Target, a DUF982 domain-containing protein from Hyphomicrobiales (possibly a single domain): MTQGWFSRPVEVAVGVAGSIRHISNAQQAVELLTGQWRDAGSVLHGAALRACRRAMTGDVPADNAREAFISAAREAHVLIE

Starting antibody Fv: VH: QVQLQESGPGLVKPSETLSLTCTVSGFIDEDDEFHWVRQAPGKGLEWLGVIYVDGGTDYNTPFTSRLTISVDTSKNQFSLKLSSVTAADTAVYYCARGGVGPLEHWGQGTLVTVSS VL: EIVLTQSPDFQSVTPKEKVTITCRASQSVASNLHWYQQKPDQSPKLLIKHATTLVSGIPSRFSGSGSGTDFTLTINSLEAEDAATYYCQQALTGLVTFGQGTKLEIK

Folding the sequences together gives this model.
């Protein structure tokens, strides 16, 4: 298993203070998606989680997981664009 | 090598429930996804839905009220039930195995005809 | 919903020629775009996964390119057995869609 490094980080707002976090790989994305995720159980949340886990096993390109994570983060209103 | 095989009745009457089973040979990984795809004669591929090993499902929007996909891990099988069928549901039905993206392994398909 | 639009719907081609089929997504899918070949009375067969990765056992005359919204399948020297219908497919959002298909015929 690998961390699934993205070619470019994804910036997200975390916590009540809205601190900006740089998510640089699929492992970091999985940690966030499995924590206190606003839209847990949505189709996009599930797709992002599965894609990121598969990127860590090398079955999915990491940047495909990055795009799936961006879609979930946008739905959850935490994506910094 | 992974193989999938569809089975079930080839003829179903209108308004009844179409019921198919896909038997999976080989090892099932907890990350596997099992899909149903159909193809009406002379038409393109139409995705119906997916079931995950944990029993979760996602259905294509037009089918959410009529479609049920289920899994029986003790038999390495997953099933499709499509209720209230009409002639428009006549198609070749494929089961397929993949994960987050491509459908890597396909069954040979089974024709289901909806006719009085 | 992500719509995939293939072009052309039909193409009649001569053996040994280069063939190009395009697929356009209604929104970015990064490299979550896959190509299938389907011969008459057969199941679809995966050719290219993740836009550019040739599946093991598929002839090297097949190649894929593109990312984002515009994708291309190329057959660099068409063989008679390549007469088939080709589909693109995406699953970025977990809900799968297919393009409408492109039928290739041999002159």
């Amino acid at each position: 298993m690998t961390q699934g490094w993205f070619s470019r980080p994804v910036e997200v707002a975390v916590g009540v203070a809205g601190s900006i976090r740089h998510i640089s790989n699929a492992q970091q994305a999985v940690e966030l998606l499995t924590g206190q995720w606003r839209d847990a159980g949505s189709v996009l949340h599930g797709a992002a989680l599965r894609a990121c886990r598969r990127a860590m096993t090398g079955d999915v390109p990491a940047d495909n997981a990055r795009e799936a994570f961006i879609s979930a983060a946008r739905e959850a209103h935490v994506l910094i664009e | 090598q992974v193989q999938l095989q569809e089975s079930g009745p080839g003829l179903v009457k209108p308004s009844e429930t179409l019921s198919l089973t896909c038997t999976v040979s080989g090892f099932i990984d907890e990350d596997d996804e099992f899909h149903w795809v159909r193809q009406a004669p002379g038409k393109g591929l139409e995705w119906l839905g997916v079931i995950y090993v944990d029993g979760g499902t996602d259905y294509n929007t037009p089918f959410t009220s009529r479609l049920t996909i289920s899994v029986d891990t003790s038999k390495n099988q997953f099933s499709l039930k499509l209720s209230s069928v009409t002639a428009a549901d006549t198609a070749v039905y494929y089961c397929a195995r993949g994960g987050v993206g491509p459908l890597e392994h396909w069954g040979q398909g089974t024709l289901v005809t909806v006719s009085s | 919903e992500i719509v995939l639009t293939q072009s052309p719907d039909f193409q009649s081609v001569t053996p040994k020629e280069k063939v190009t089929i395009t697929c356009r997504a209604s929104q970015s899918v990064a490299s979550n775009l896959h190509w299938y070949q389907q011969k008459p009375d057969q199941s679809p067969k995966l050719l290219i996964k993740h836009a550019t990765t040739l599946v093991s056992g598929i002839p090297s005359r097949f190649s894929g390119s593109g990312s984002g919204t515009d994708f291309t399948l190329t057959i660099n020297s068409l063989e008679a057995e390549d007469a088939a219908t080709y589909y693109c497919q995406q699953a970025l959002t977990g809900l799968v869609t297919f393009g409408q298909g492109t039928k290739l015929e041999i002159k």

The site is mostly helical. The heavy chain (HC) faces the target's basic R50 and R54, while the light chain (LC) meets hydrophobic V43 and L44 and the stretch from P61 to A68. Binder residues are marked HC or LC, unmarked residues are the target's, and numbering is sequential along each chain. All structures and binding effects here come from computation, not from experiments.

## LC A30->G

What happens when LC A30->G removes a methyl group? Predicted binding is reduced. The alanine rests against E67, and glycine may lose that contact and loosen the loop, though the mutant cannot be placed reliably on the target.

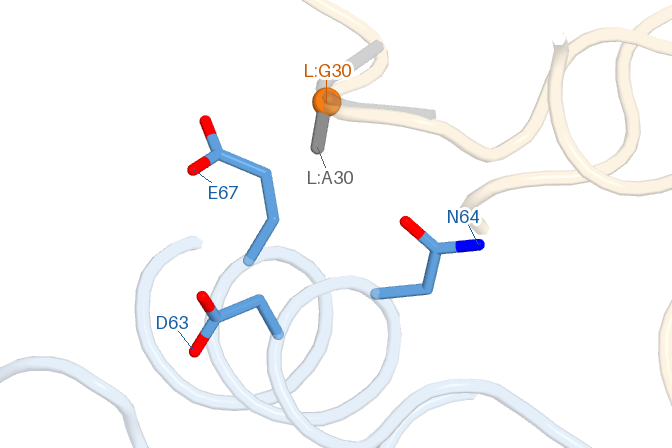
LC A30->G overlaid on the template, with the old side chain gray, the new residue orange, and target D63, N64 and E67 blue. Here and below, any dashes link polar atoms that lie close in one sampled model; some don't hold up in repeat predictions, and the text doesn't count them.

## LC N32->H

How does LC N32->H, a ring in place of an amide, fare? It is predicted to weaken binding. The asparagine lies against N64. Histidine may be too bulky there, but its own contacts are uncertain.

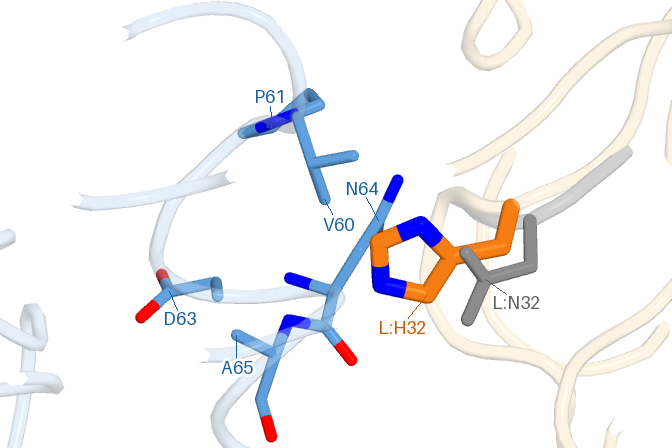
LC N32->H overlaid on the template, near target V60, P61, D63, N64 and A65.

## LC L95->G

What does removing a side chain with LC L95->G do? Predicted affinity decreases. The leucine makes a hydrophobic contact with V43 that glycine probably cannot supply, although no dependable model of the mutant complex confirms this.

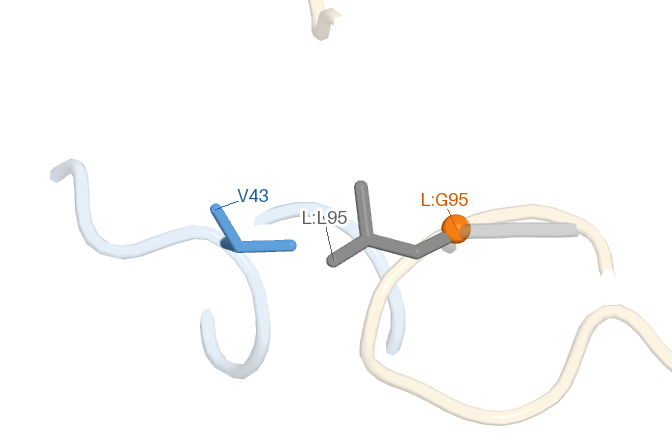
LC L95->G overlaid on the template, beside target V43.

## HC Y52->T and LC T93->Y

What if HC Y52->T removes one aromatic ring while LC T93->Y adds another? The pair is computed to be unfavorable. In the template, HC Y52 lies against R50 and hydrogen-bonds to it, and LC T93 touches L44. The new contacts are unclear, and neither replacement can be singled out.

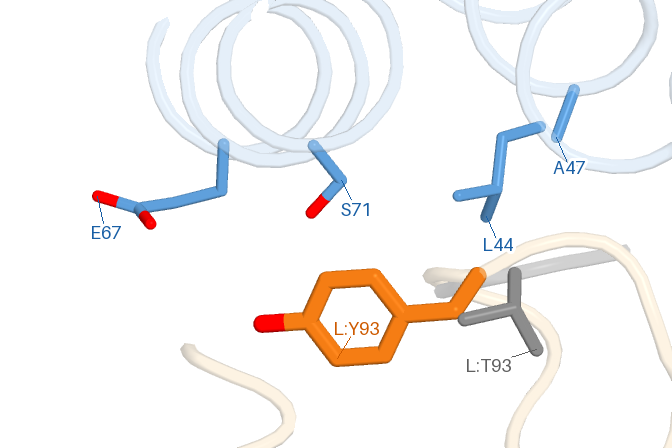
LC T93->Y with target L44, A47, E67 and S71.

## HC D31->Y and LC S31->T

How do the larger side chains of HC D31->Y and LC S31->T affect the fit? The mutant is predicted to bind more weakly. The original residues make backbone hydrogen bonds to R54 and N64, respectively. Added bulk might disturb these, or R54 might favor an acidic neighbor, but the modelled complex is too uncertain to tell.

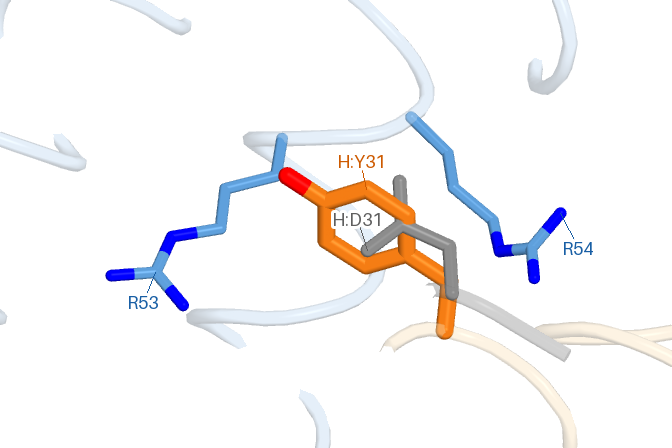
HC D31->Y with target R53 and R54.

## HC D31->Q and LC S31->H

What about HC D31->Q with LC S31->H? Predicted binding is again reduced, with no trustworthy placement on the target. This pair also removes the acid beside R54 and enlarges the serine beside N64, so the same possible causes apply.

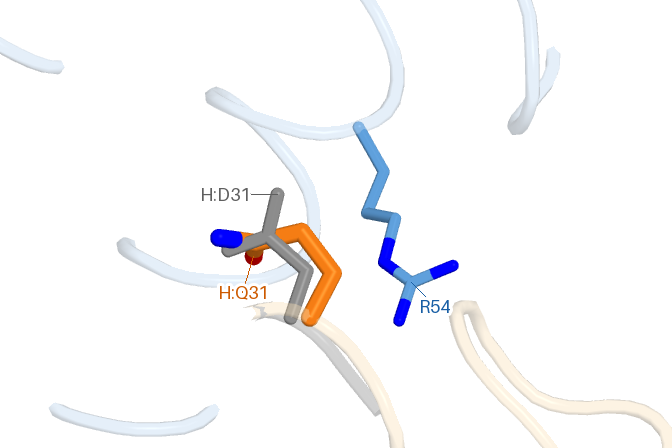
HC D31->Q overlaid on the template, beside target R54.

## LC T93->S

Does a replacement as conservative as LC T93->S matter? It is predicted to weaken binding. Serine keeps the hydroxyl but lacks the methyl group that probably helps threonine fit against L44. Where the serine sits is unresolved.

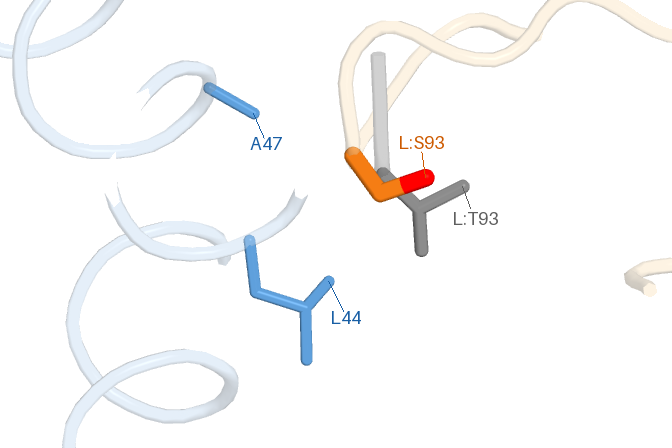
LC T93->S overlaid on the template, near target L44 and A47.

## HC D58->N and HC V100->R

What follows when HC D58->N removes a negative charge and HC V100->R adds a positive one? Predicted affinity increases greatly, and this mutant becomes the template.

HC 58 exchanges a salt bridge with R50 for contact with V43. HC 100 leaves R50, A51, R54 and V60 to lie against D59, an acidic loop residue that should suit arginine. LC S31 gains a hydrogen bond to N64, while HC E33 loses its salt bridge with R50. A better overall fit may outweigh the lost salt bridges, but the credit cannot be divided between the replacements.

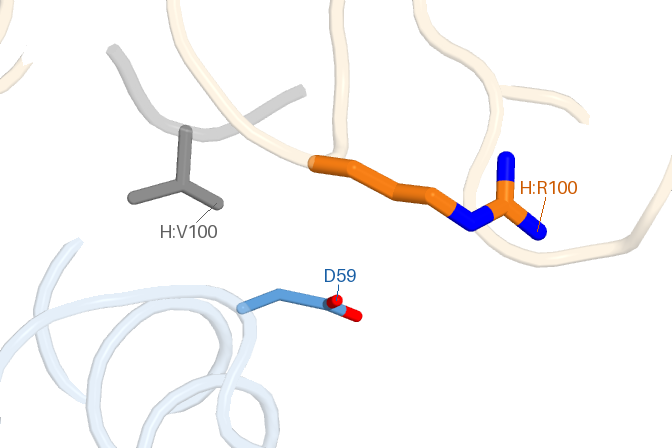
HC V100->R beside target D59, with the previous binder overlaid on the new pose.

## LC T93->S in the new template

How does LC T93->S behave in this setting? Predicted binding is sharply reduced. Threonine sits against L44, whereas serine only grazes V43, L44 and A47. This supports the idea that the methyl group fills space at the hydrophobic patch.

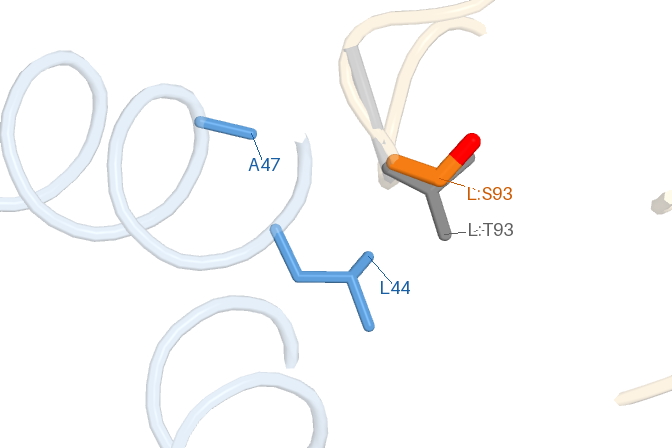
LC T93->S with target L44 and A47.

## HC N58->S

What is the effect of a shorter polar side chain, HC N58->S? It is computed to be strongly unfavorable. Asparagine rests on V43, which serine hardly reaches. Being neutral and polar is apparently not enough here, and length seems to matter too.

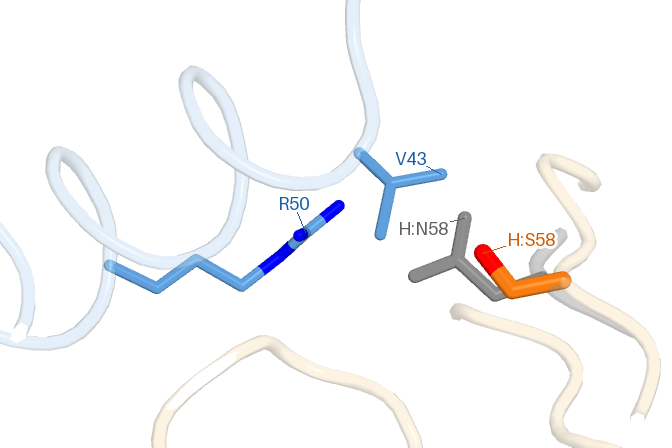
HC N58->S with target V43 and R50.

## HC Y52->N

What comes of trading a ring for an amide with HC Y52->N? The mutant is predicted to bind far more weakly. Tyrosine's packing and hydrogen bond with R50 disappear, and the binder sits differently, with asparagine touching A17 and hydrogen-bonding to S19. The ring may help hold the template's orientation.

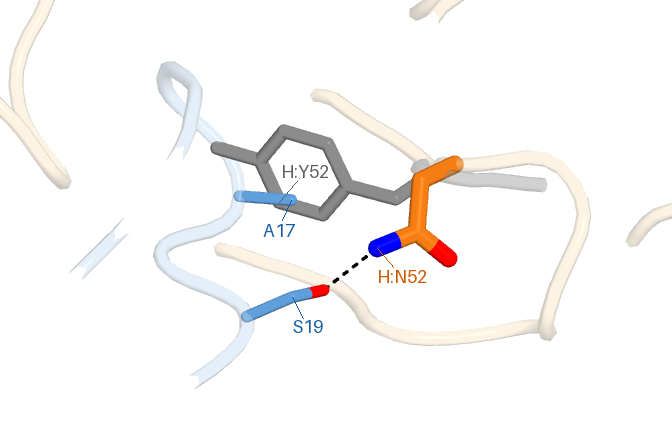
HC Y52->N with target A17 and S19, the template overlaid on the new pose.

## LC N32->D

How does LC N32->D, which adds charge with little change in size, affect the interface? Predicted binding is improved, and the replacement joins the template.

The asparagine has a backbone hydrogen bond to N64, while aspartate only brushes that residue. The gains appear on the other chain: HC D31 settles against R54 and forms a salt bridge, and HC E33 recovers its salt bridge with R50. The benefit therefore seems indirect, perhaps through a small shift in how the binder sits.

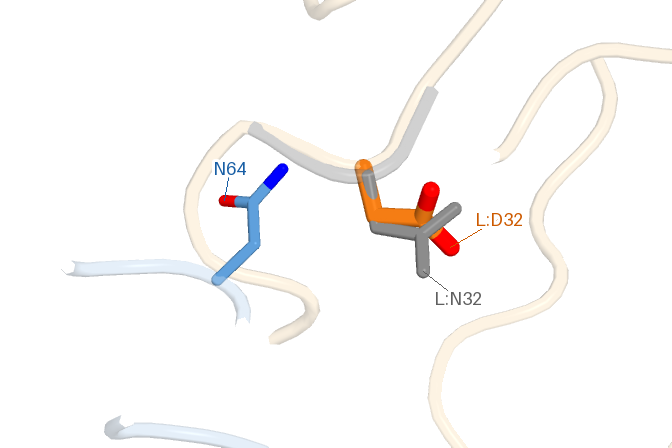
LC N32->D beside target N64.

## HC N58->H and LC D32->N

What if HC N58->H accompanies the reversal LC D32->N? Predicted affinity decreases steeply. Histidine still touches V43, LC N32 regains its backbone hydrogen bond to N64, and HC D31 no longer sits near the like-charged D59, so the contacts do not explain the loss. The reversal undoes an earlier gain, and histidine may add a cost of its own.

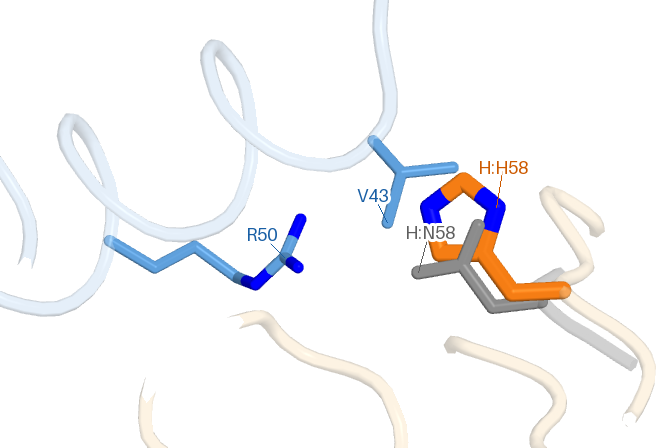
HC N58->H with target V43 and R50.

## HC D31->Q and LC D32->N

And if LC D32->N comes with HC D31->Q instead? Together they are predicted to weaken binding. Glutamine keeps the backbone hydrogen bond to R54 and avoids repulsion from D59, but gives up aspartate's packing and salt bridge with R54. LC N32 again bonds to N64, and HC E33 loses its salt bridge with R50. The reversal alone could account for the decline.

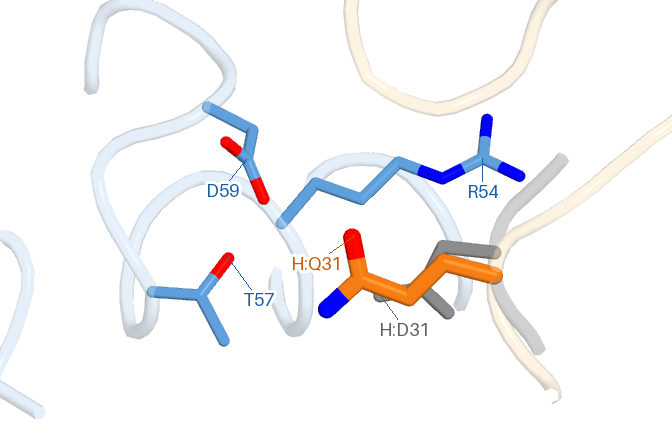
HC D31->Q with target R54, T57 and D59.

## HC R100->T and HC E104->D

What do HC R100->T and HC E104->D do together? Predicted binding is essentially unchanged, and the template is kept. Threonine still touches D59 but lacks arginine's salt bridge to it, and neither acid at HC 104 makes steady target contact. HC D31 also loses its packing and salt bridge with R54. These salt bridges seem dispensable, unless the replacements compensate in another way.

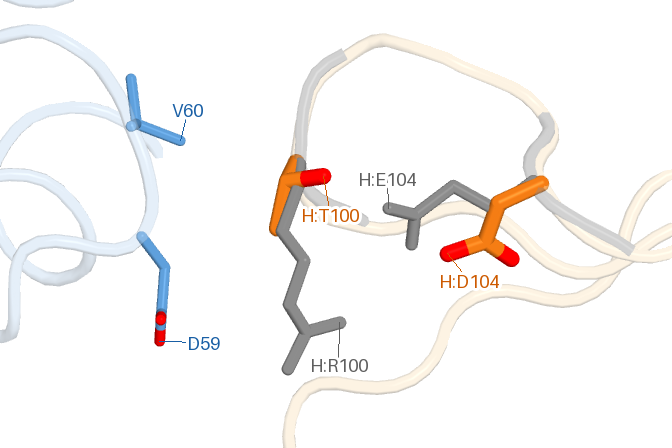
HC R100->T and HC E104->D with target D59 and V60.

## HC Y52->E

How does an acid facing R50, through HC Y52->E, compare with tyrosine? Predicted binding is greatly reduced. Glutamate stays against R50 and turns the hydrogen bond into a salt bridge, while HC D31 loses its salt bridge with R54. Charge pairing apparently cannot substitute for the ring, whose broad face suits arginine's flat charged group.

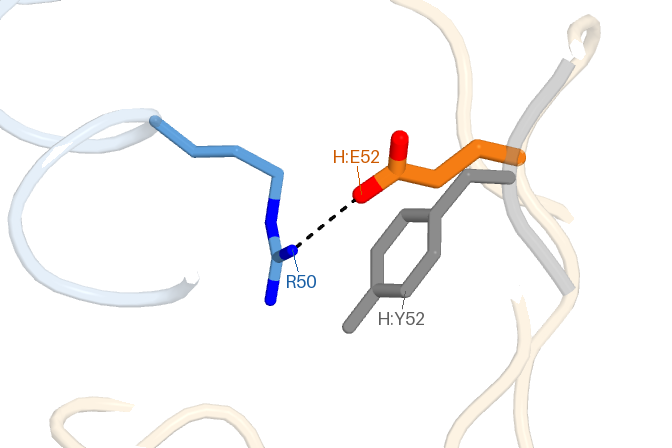
HC Y52->E beside target R50.

## What does this target want from a binder?

The best design carries HC D58->N, HC V100->R and LC N32->D, and is predicted to bind far more tightly than the starting Fv.

Its sequence: VH: QVQLQESGPGLVKPSETLSLTCTVSGFIDEDDEFHWVRQAPGKGLEWLGVIYVDGGTNYNTPFTSRLTISVDTSKNQFSLKLSSVTAADTAVYYCARGGRGPLEHWGQGTLVTVSS VL: EIVLTQSPDFQSVTPKEKVTITCRASQSVASDLHWYQQKPDQSPKLLIKHATTLVSGIPSRFSGSGSGTDFTLTINSLEAEDAATYYCQQALTGLVTFGQGTKLEIK

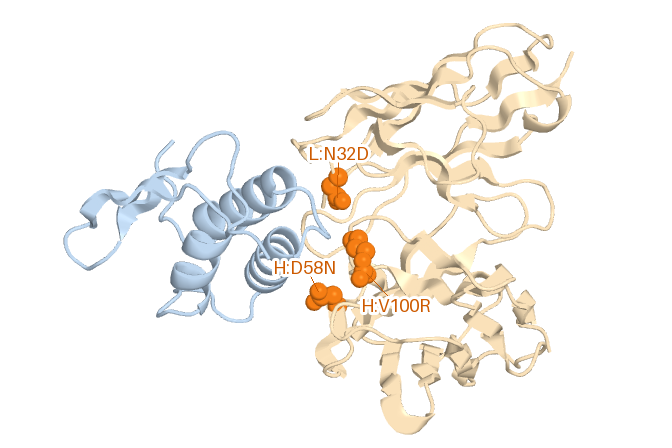
The final complex, with the target pale blue, the binder pale orange, and side chains that differ from the start as orange spheres.

The predictions most clearly favor a close fit: tyrosine at HC 52 against R50, asparagine at HC 58 and leucine at LC 95 against V43, and threonine at LC 93 against L44. Near N64 and E67 they favor alanine at LC 30 and aspartate at LC 32, alongside the hydrogen-bonding LC S31, which is never varied alone.

Acidic HC D31 and HC E33 complement the target's arginines, and HC R100 pairs with D59, although threonine serves about as well there when combined with HC E104->D. The predictions argue against trimming the side chains that meet V43, L44 and E67, placing histidine at LC 32, or giving up the HC 52 ring, even for a salt bridge.